# Designing a nanobody against a Rhodocyclales cupin

The target is a cupin domain-containing protein from Rhodocyclales.

Target sequence: MIFRHNDMHVEHKTGIHDGQGEVSLRYLIERNTHPNLRLLTWMHVAPGASVGLHHHRLETEYYLLLKGAVRVNDNGSISDMHAGDLLQTASGQGHALENIGDETADLLVFVVTHAEHPLNTRSSV

Starting nanobody, numbered sequentially along the chain: QVQLVESGGGLVQPGRSLRLSCAASGYDLSDYSVAWYRQAPGKQRELVASIYVNGGTYYADSVKGRFTISRDNGKNTVYLQMNSLKPEDTAVYYCNVALGSYWGQGTQVTVSS

Predicted complex (target, then binder):
């Protein structure tokens, strides 16, 4: 089955997780439709915008940087990511992300749940 | 150890101006985006203004044209110039670095006739 670009739901957010600026999320599949793949999004981060520090429980979140330059908080460590880099944030860890460039940053974001996951997070990014 | 300290709050009449300062220690603010948030009693905290690493800025619609965010990297300080203050601007104002979840203690701004 092909999921068409123009049929996907897009959310526009300002200040996600007490971050700054504009972030958009294109849901490549509907949220919480798969027991183990809870989230699969194409995230656009406007220049200077950020996703604030937050933590995951009974799930692992991945950020794959497709385009642009971002600075991340990787569970307390500050590092820069380049296109092709993957950030993994496991259960009990936190992360934050900031677009340090002058162009929109593009990320593939997905969340894999543990078998015991209660589906208690509705907008994890 | 990182600390953010807000100052410059106070009681002012409507139409007056205040300048808030956010000074950092143990941290170079020039490397990070800095935001001002505010929280009025009984309300959710709201984003007011941001200054980005690249020099870009953001303002909430409610303050656009009245508030100006700026930074002085030599003093490791970010400012919020608040002009034409209104009673609805009454809140505790916080500065924030989202990447590290660093918050100041807040400074009270009260606009009352």
């Amino acid at each position: 089955m092909i999921f068409r670009h123009n049929d996907m739901h897009v959310e526009h957010k300002t200040g996600i997780h007490d971050g700054q600026g504009e972030v958009s999320l294109r849901y490549l599949i509907e949220r919480n439709t798969h027991p183990n793949l809870r989230l699969l999004t194409w995230m656009h981060v406007a220049p200077g915008a950020s996703v604030g520090l937050h933590h995951h429980r009974l799930e692992t979140e991945y950020y794959l940087l497709l385009k642009g330059a971002v600075r991340v908080n990787d569970n307390g460590s500050i590092s820069d990511m380049h296109a092709g880099d993957l950030l993994q944030t496991a259960s009990g860890q936190g992360h934050a992300l900031e677009n340090i460039g002058d162009e929109t940053a593009d990320l593939l974001v997905f969340v894999v749940t543990h078998a015991e996951h209660p589906l208690n997070t509705r907008s994890s990014v | 150890q990182v600390q953010l300290v807000e100052s410059g709050g106070g009681l002012v009449q409507p139409g007056r101006s205040l300048r808030l300062s956010c000074a950092a220690s143990g941290y170079d603010l020039s490397d990070y985006s800095v935001a001002w948030y505010r929280q009025a009693p009984g309300k959710q905290r709201e984003l007011v203004a941001s200054i980005y690493v690249n020099g870009g800025t953001y303002y909430a619609d409610s303050v656009k044209g009245r508030f100006t965010i700026s930074r002085d990297n030599g003093k490791n300080t970010v400012y919020l110039q608040m002009n034409s203050l209104k009673p609805e601007d009454t809140a505790v104002y916080y500065c924030n670095v989202a990447l590290g979840s660093y918050w100041g203690q807040g400074t009270q701004v009260t606009v009352s006739s």

All structures and binding effects here are computed, and only experiments could confirm them.

## Trial 1: Y32E

The binder's Y32, in CDR1, brushes target R71, I78 and E98. Where does Y32E stand relative to the current lead, the starting design?

Prediction: Behind it. The variant cannot be placed reliably on the target. Glutamate may be repelled by target E98 and make a poor neighbour for I78.

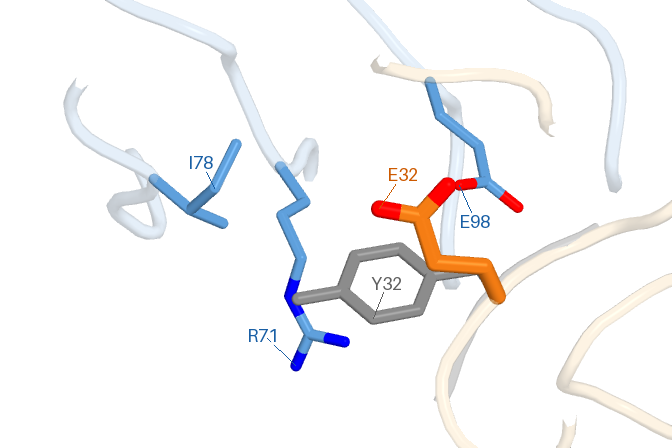
Y32E near target R71, I78 and E98, with the old side chain gray, the new one orange and target residues blue. These views use one predicted model apiece and draw its polar contacts as dashes; the discussion ignores those that don't recur across predictions.

## Trial 2: A98N

In CDR3, the binder's A98 lightly contacts target D18, G19, Q20, S50, G52, L53 and A96. Does A98N weaken or strengthen the grip?

Prediction: It weakens it greatly. No dependable binding arrangement emerges. So enclosed a position probably lacks room for asparagine.

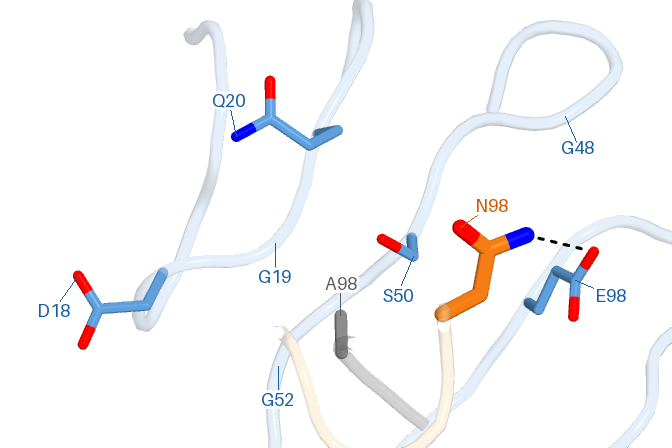
A98N among target D18, G19, Q20, S50 and G52.

## Trial 3: L99I

The binder's L99, in CDR3, rests against target R71, V72, N73, I78, A96 and L97, and its backbone hydrogen-bonds to N73. Would you expect L99I to loosen the hold?

Prediction: No, the hold is about the same. Isoleucine packs only against R71 and V72 but keeps the backbone bond, which may be enough. Leucine stays.

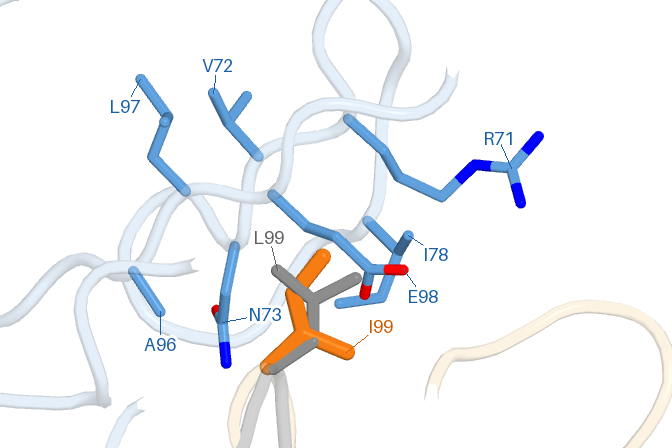
L99I beside target R71, V72, N73, I78, A96 and L97.

## Trial 4: S50E

The binder's S50, in CDR2, sits against target Q20 and hydrogen-bonds to it. Does S50E improve, impair or maintain binding?

Prediction: It likely impairs it severely. The variant's placement is uncertain. A longer, charged side chain may not fit where serine meets Q20.

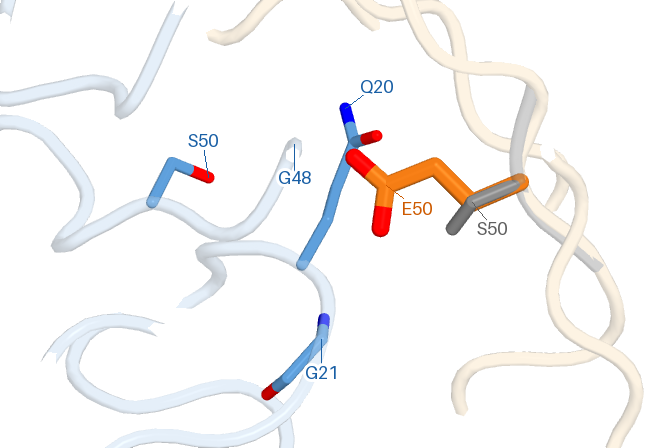
S50E, overlaid on the earlier design's pose, near target Q20, G21 and G48.

## Trial 5: S33Q

In CDR1, the binder's S33 hydrogen-bonds through its backbone to target Q20 and E98, and through its hydroxyl to E98 and the G48 backbone. Where does S33Q stand against the current lead?

Prediction: Far behind. No trustworthy complex is found. Glutamine is polar too, but probably too long to reproduce these short-range bonds.

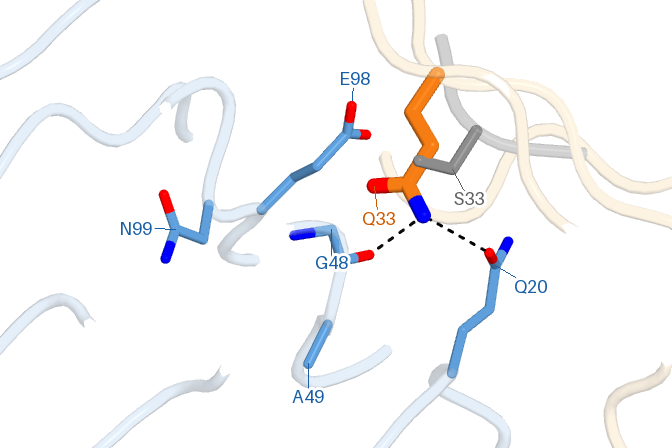
S33Q near target Q20, G48 and E98.

## Trial 6: V34Y

The binder's V34, also in CDR1, only grazes target Q20. Does V34Y weaken or strengthen the grip?

Prediction: It weakens it sharply. The binding geometry becomes unclear. This position usually points into a nanobody's core, so tyrosine might distort the support for neighbouring S33.

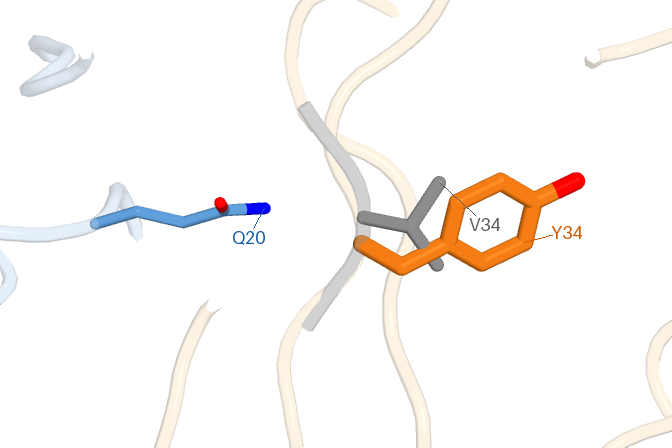
V34Y beside target Q20.

## Trial 7: G100A

The binder's G100, in CDR3, makes faint contact with target L53 and N73. Would you expect G100A to loosen the hold?

Prediction: No, it is essentially unchanged. Alanine just reaches N73, so a methyl group seems tolerated but adds little. Glycine stays.

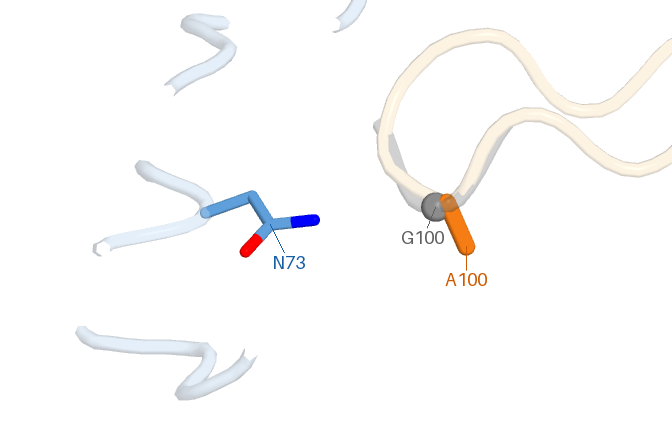
G100A beside target N73.

## Trial 8: L99M

The binder's L99 still covers target R71, V72, N73, I78, A96 and L97. Does L99M improve, impair or maintain binding?

Prediction: It likely improves it, and the variant becomes the current lead. Methionine keeps the backbone bond to N73 and packs against R71, V72, A96, L97 and now E98, though no longer N73 or I78. Its flexible, unbranched chain may follow these target strands better. The gain comes despite two lost hydrogen bonds, from binder Y37 to the target G19 backbone and from binder N54 to target D102.

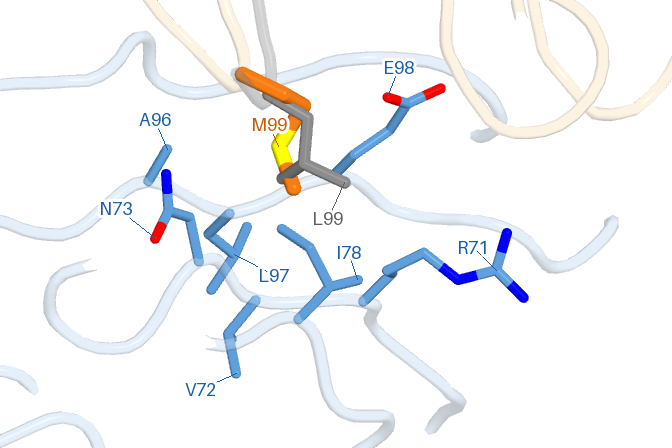
L99M beside target R71, V72, N73, I78, A96, L97 and E98.

## Trial 9: M99H

The binder's M99 now lies along target R71, V72, A96, L97 and E98. Where does M99H stand against the current lead?

Prediction: Far behind. The variant has no convincing position on the target. A rigid, polar ring probably suits this partly hydrophobic patch less than the aliphatic side chains do.

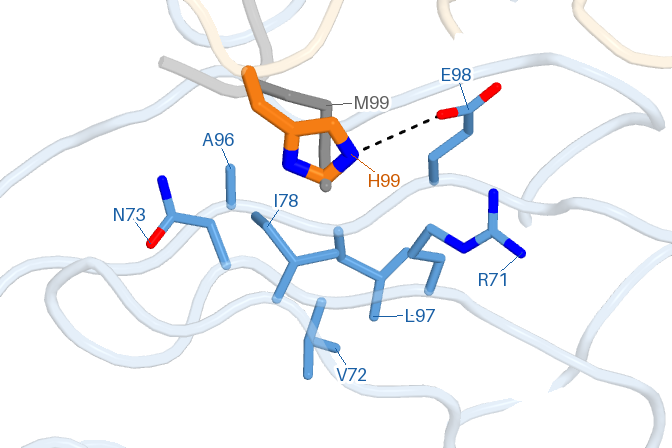
M99H near target R71, V72, A96, L97 and E98.

## Trial 10: D31L

The binder's D31, in CDR1, hydrogen-bonds through its backbone to target R71. Does D31L weaken or strengthen the grip?

Prediction: It strengthens it, so L31 joins M99 in the current lead. Leucine keeps the same backbone bond and adds no contact, leaving the gain unexplained. Aspartate makes no salt bridge with R71, so its charge may simply be dispensable.

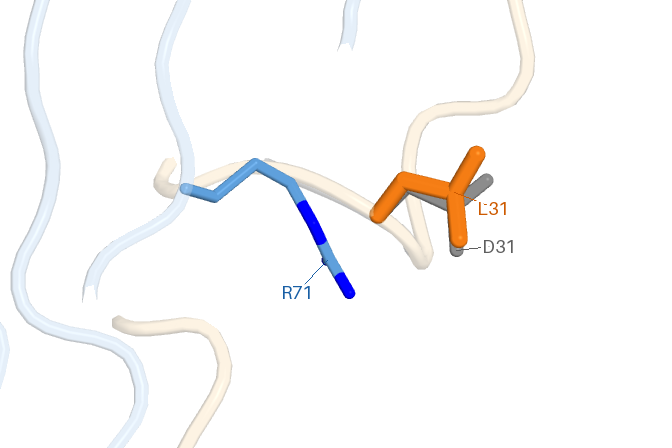
D31L beside target R71.

## Trial 11: Y52D

In CDR2, the binder's Y52 leans on target Q20 and G48. Would you expect Y52D to loosen the hold?

Prediction: Yes, considerably. The complex cannot be modelled with confidence. Short, charged aspartate probably cannot replace the ring's broad, flat surface.

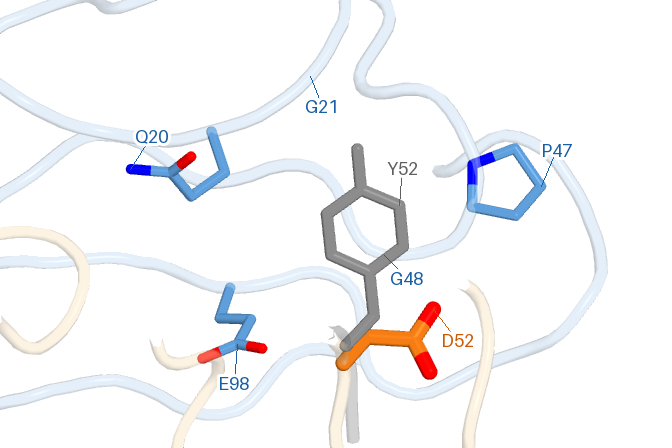
Y52D, overlaid on the earlier design's pose, near target Q20, P47, G48 and E98.

## Trial 12: N54M

The binder's N54, in CDR2, hydrogen-bonds to the backbone of target G101. Does N54M improve, impair or maintain binding?

Prediction: It likely impairs it badly. Methionine settles against target I100, but the hydrogen bond disappears and binder V53 loses its own contact with I100. The new hydrophobic contact appears poor compensation.

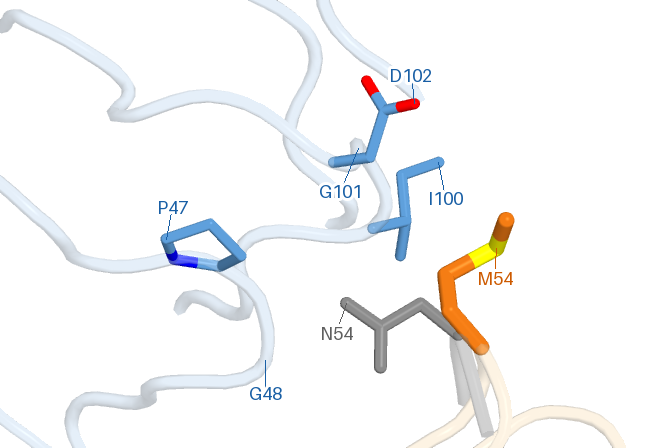
N54M near target I100, G101 and D102.

## Trial 13: G100L

The binder's G100 remains at the fringe of target L53 and N73. Where does G100L stand against the current lead?

Prediction: Ahead, and it is carried forward with L31 and M99. Leucine only skims L53, N73 and I78, while binder A98 gains packing against target D18. The larger side chain may seat CDR3 more favorably, something alanine could be too small to do.

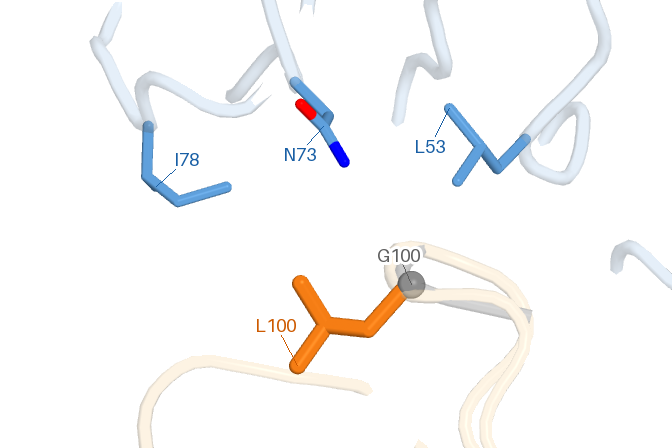
G100L near target L53, N73 and I78.

## Trial 14: S101T

The binder's S101, in CDR3, nestles against target L53. Does S101T weaken or strengthen the grip?

Prediction: It weakens it. Threonine still meets L53, so the contacts offer no explanation. Branching next to the backbone might strain the loop.

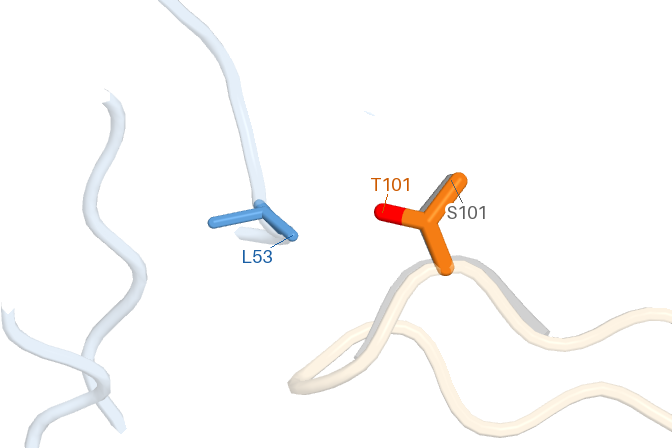
S101T beside target L53.

## Trial 15: Y52I

The binder's Y52 still lies over target Q20 and G48. Would you expect Y52I to loosen the hold?

Prediction: Yes, by a wide margin. Isoleucine keeps both contacts, but its surroundings change. Binder V53 trades target I100 for E98, binder Y32 leaves target I78, and binder N54 loses its bond to target G101. Hydrophobicity alone seems insufficient, and the ring's shape may keep the neighbours aligned.

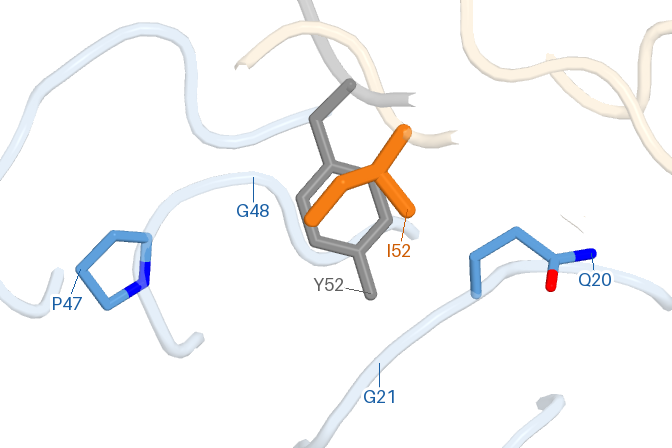
Y52I near target Q20, G21, P47 and G48.

## Trial 16: M99R

The binder's M99 packs against target R71, V72, A96, L97 and E98. Does M99R improve, impair or maintain binding?

Prediction: It likely impairs it heavily. No credible bound arrangement appears. Arginine is flexible like methionine, but brings bulk and positive charge near R71. Together with histidine, it suggests that this position wants a nonpolar side chain.

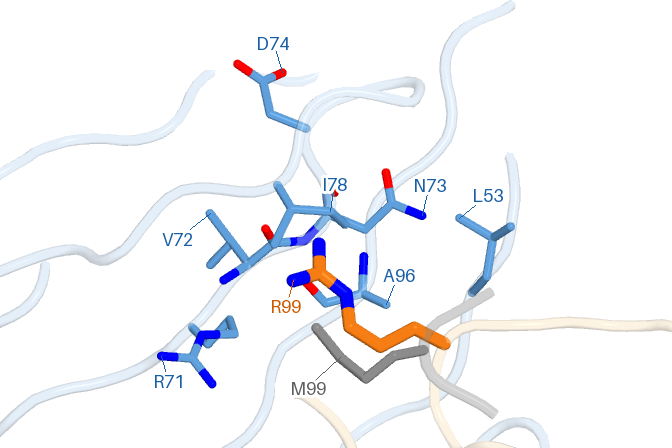
M99R, overlaid on the earlier design's pose, near target R71, V72, N73, I78 and A96.

## Trial 17: S101I

The binder's S101 still adjoins target L53. Where does S101I stand against the current lead?

Prediction: Far behind. The L53 contact survives, again leaving the cause unclear. Threonine and the larger isoleucine both branch near the backbone, so crowding could account for both results.

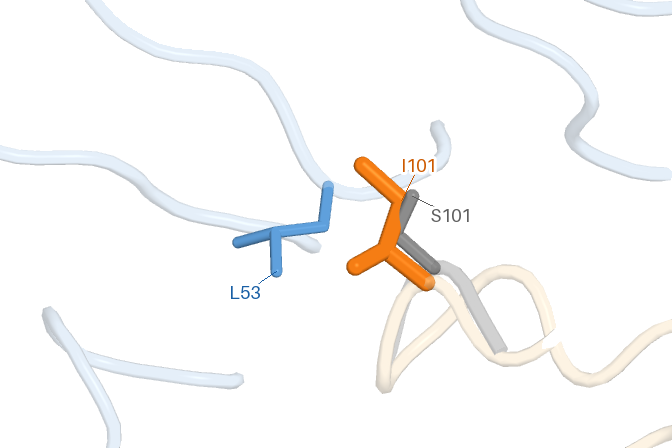
S101I beside target L53.

## Trial 18: Y52G

The binder's Y52 presents its ring to target Q20 and G48. Does Y52G weaken or strengthen the grip?

Prediction: It weakens it greatly. Glycine is left with a marginal contact to target E98. Binder Y37 and S50 lose their hydrogen bonds to target Q20, and binder V53 leaves target I100. Y37 bonds instead to the target's D18 and G19 backbone, and binder A35 meets Q20, but this apparently cannot make up for the missing ring.

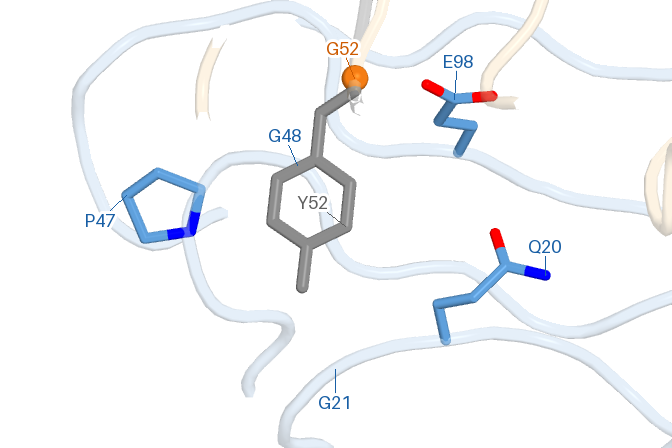
Y52G near target Q20, G21, P47, G48 and E98.

## What this target wants from a binder

The best design carries D31L/L99M/G100L. It is predicted to bind far better than the starting nanobody, with a confidently modelled interface.

Final sequence: QVQLVESGGGLVQPGRSLRLSCAASGYDLSLYSVAWYRQAPGKQRELVASIYVNGGTYYADSVKGRFTISRDNGKNTVYLQMNSLKPEDTAVYYCNVAMLSYWGQGTQVTVSS

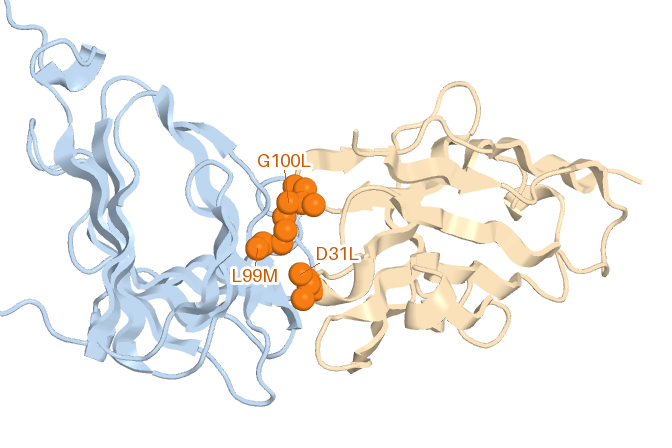
The final complex, with the target pale blue, the binder pale orange and the side chains that differ from the start as orange spheres.

The predictions favor an aliphatic side chain at binder position 99, with methionine the best tried, lying across target R71, V72, A96, L97 and E98 while its backbone bonds to N73. They also favor leucine at binder positions 31 and 100, although neither side chain packs closely against the target.

In CDR1 and CDR2, they favor keeping small hydrogen-bonding serines at 33 and 50, facing target E98 and Q20 respectively. Binder Y52 supplies a ring against target Q20 and G48, Y32 another against I78, and N54 an amide for the G101 backbone. The framework contributes too, though it is not varied here: binder R45 forms a salt bridge with target D18, W103 rests against the same residue, and Y37 hydrogen-bonds to Q20.

The predictions argue against enlarging binder S33, V34, S50, A98 or S101, putting histidine or arginine at 99, giving up either ring at 32 or 52, and trading the N54 hydrogen bond for hydrophobic contact.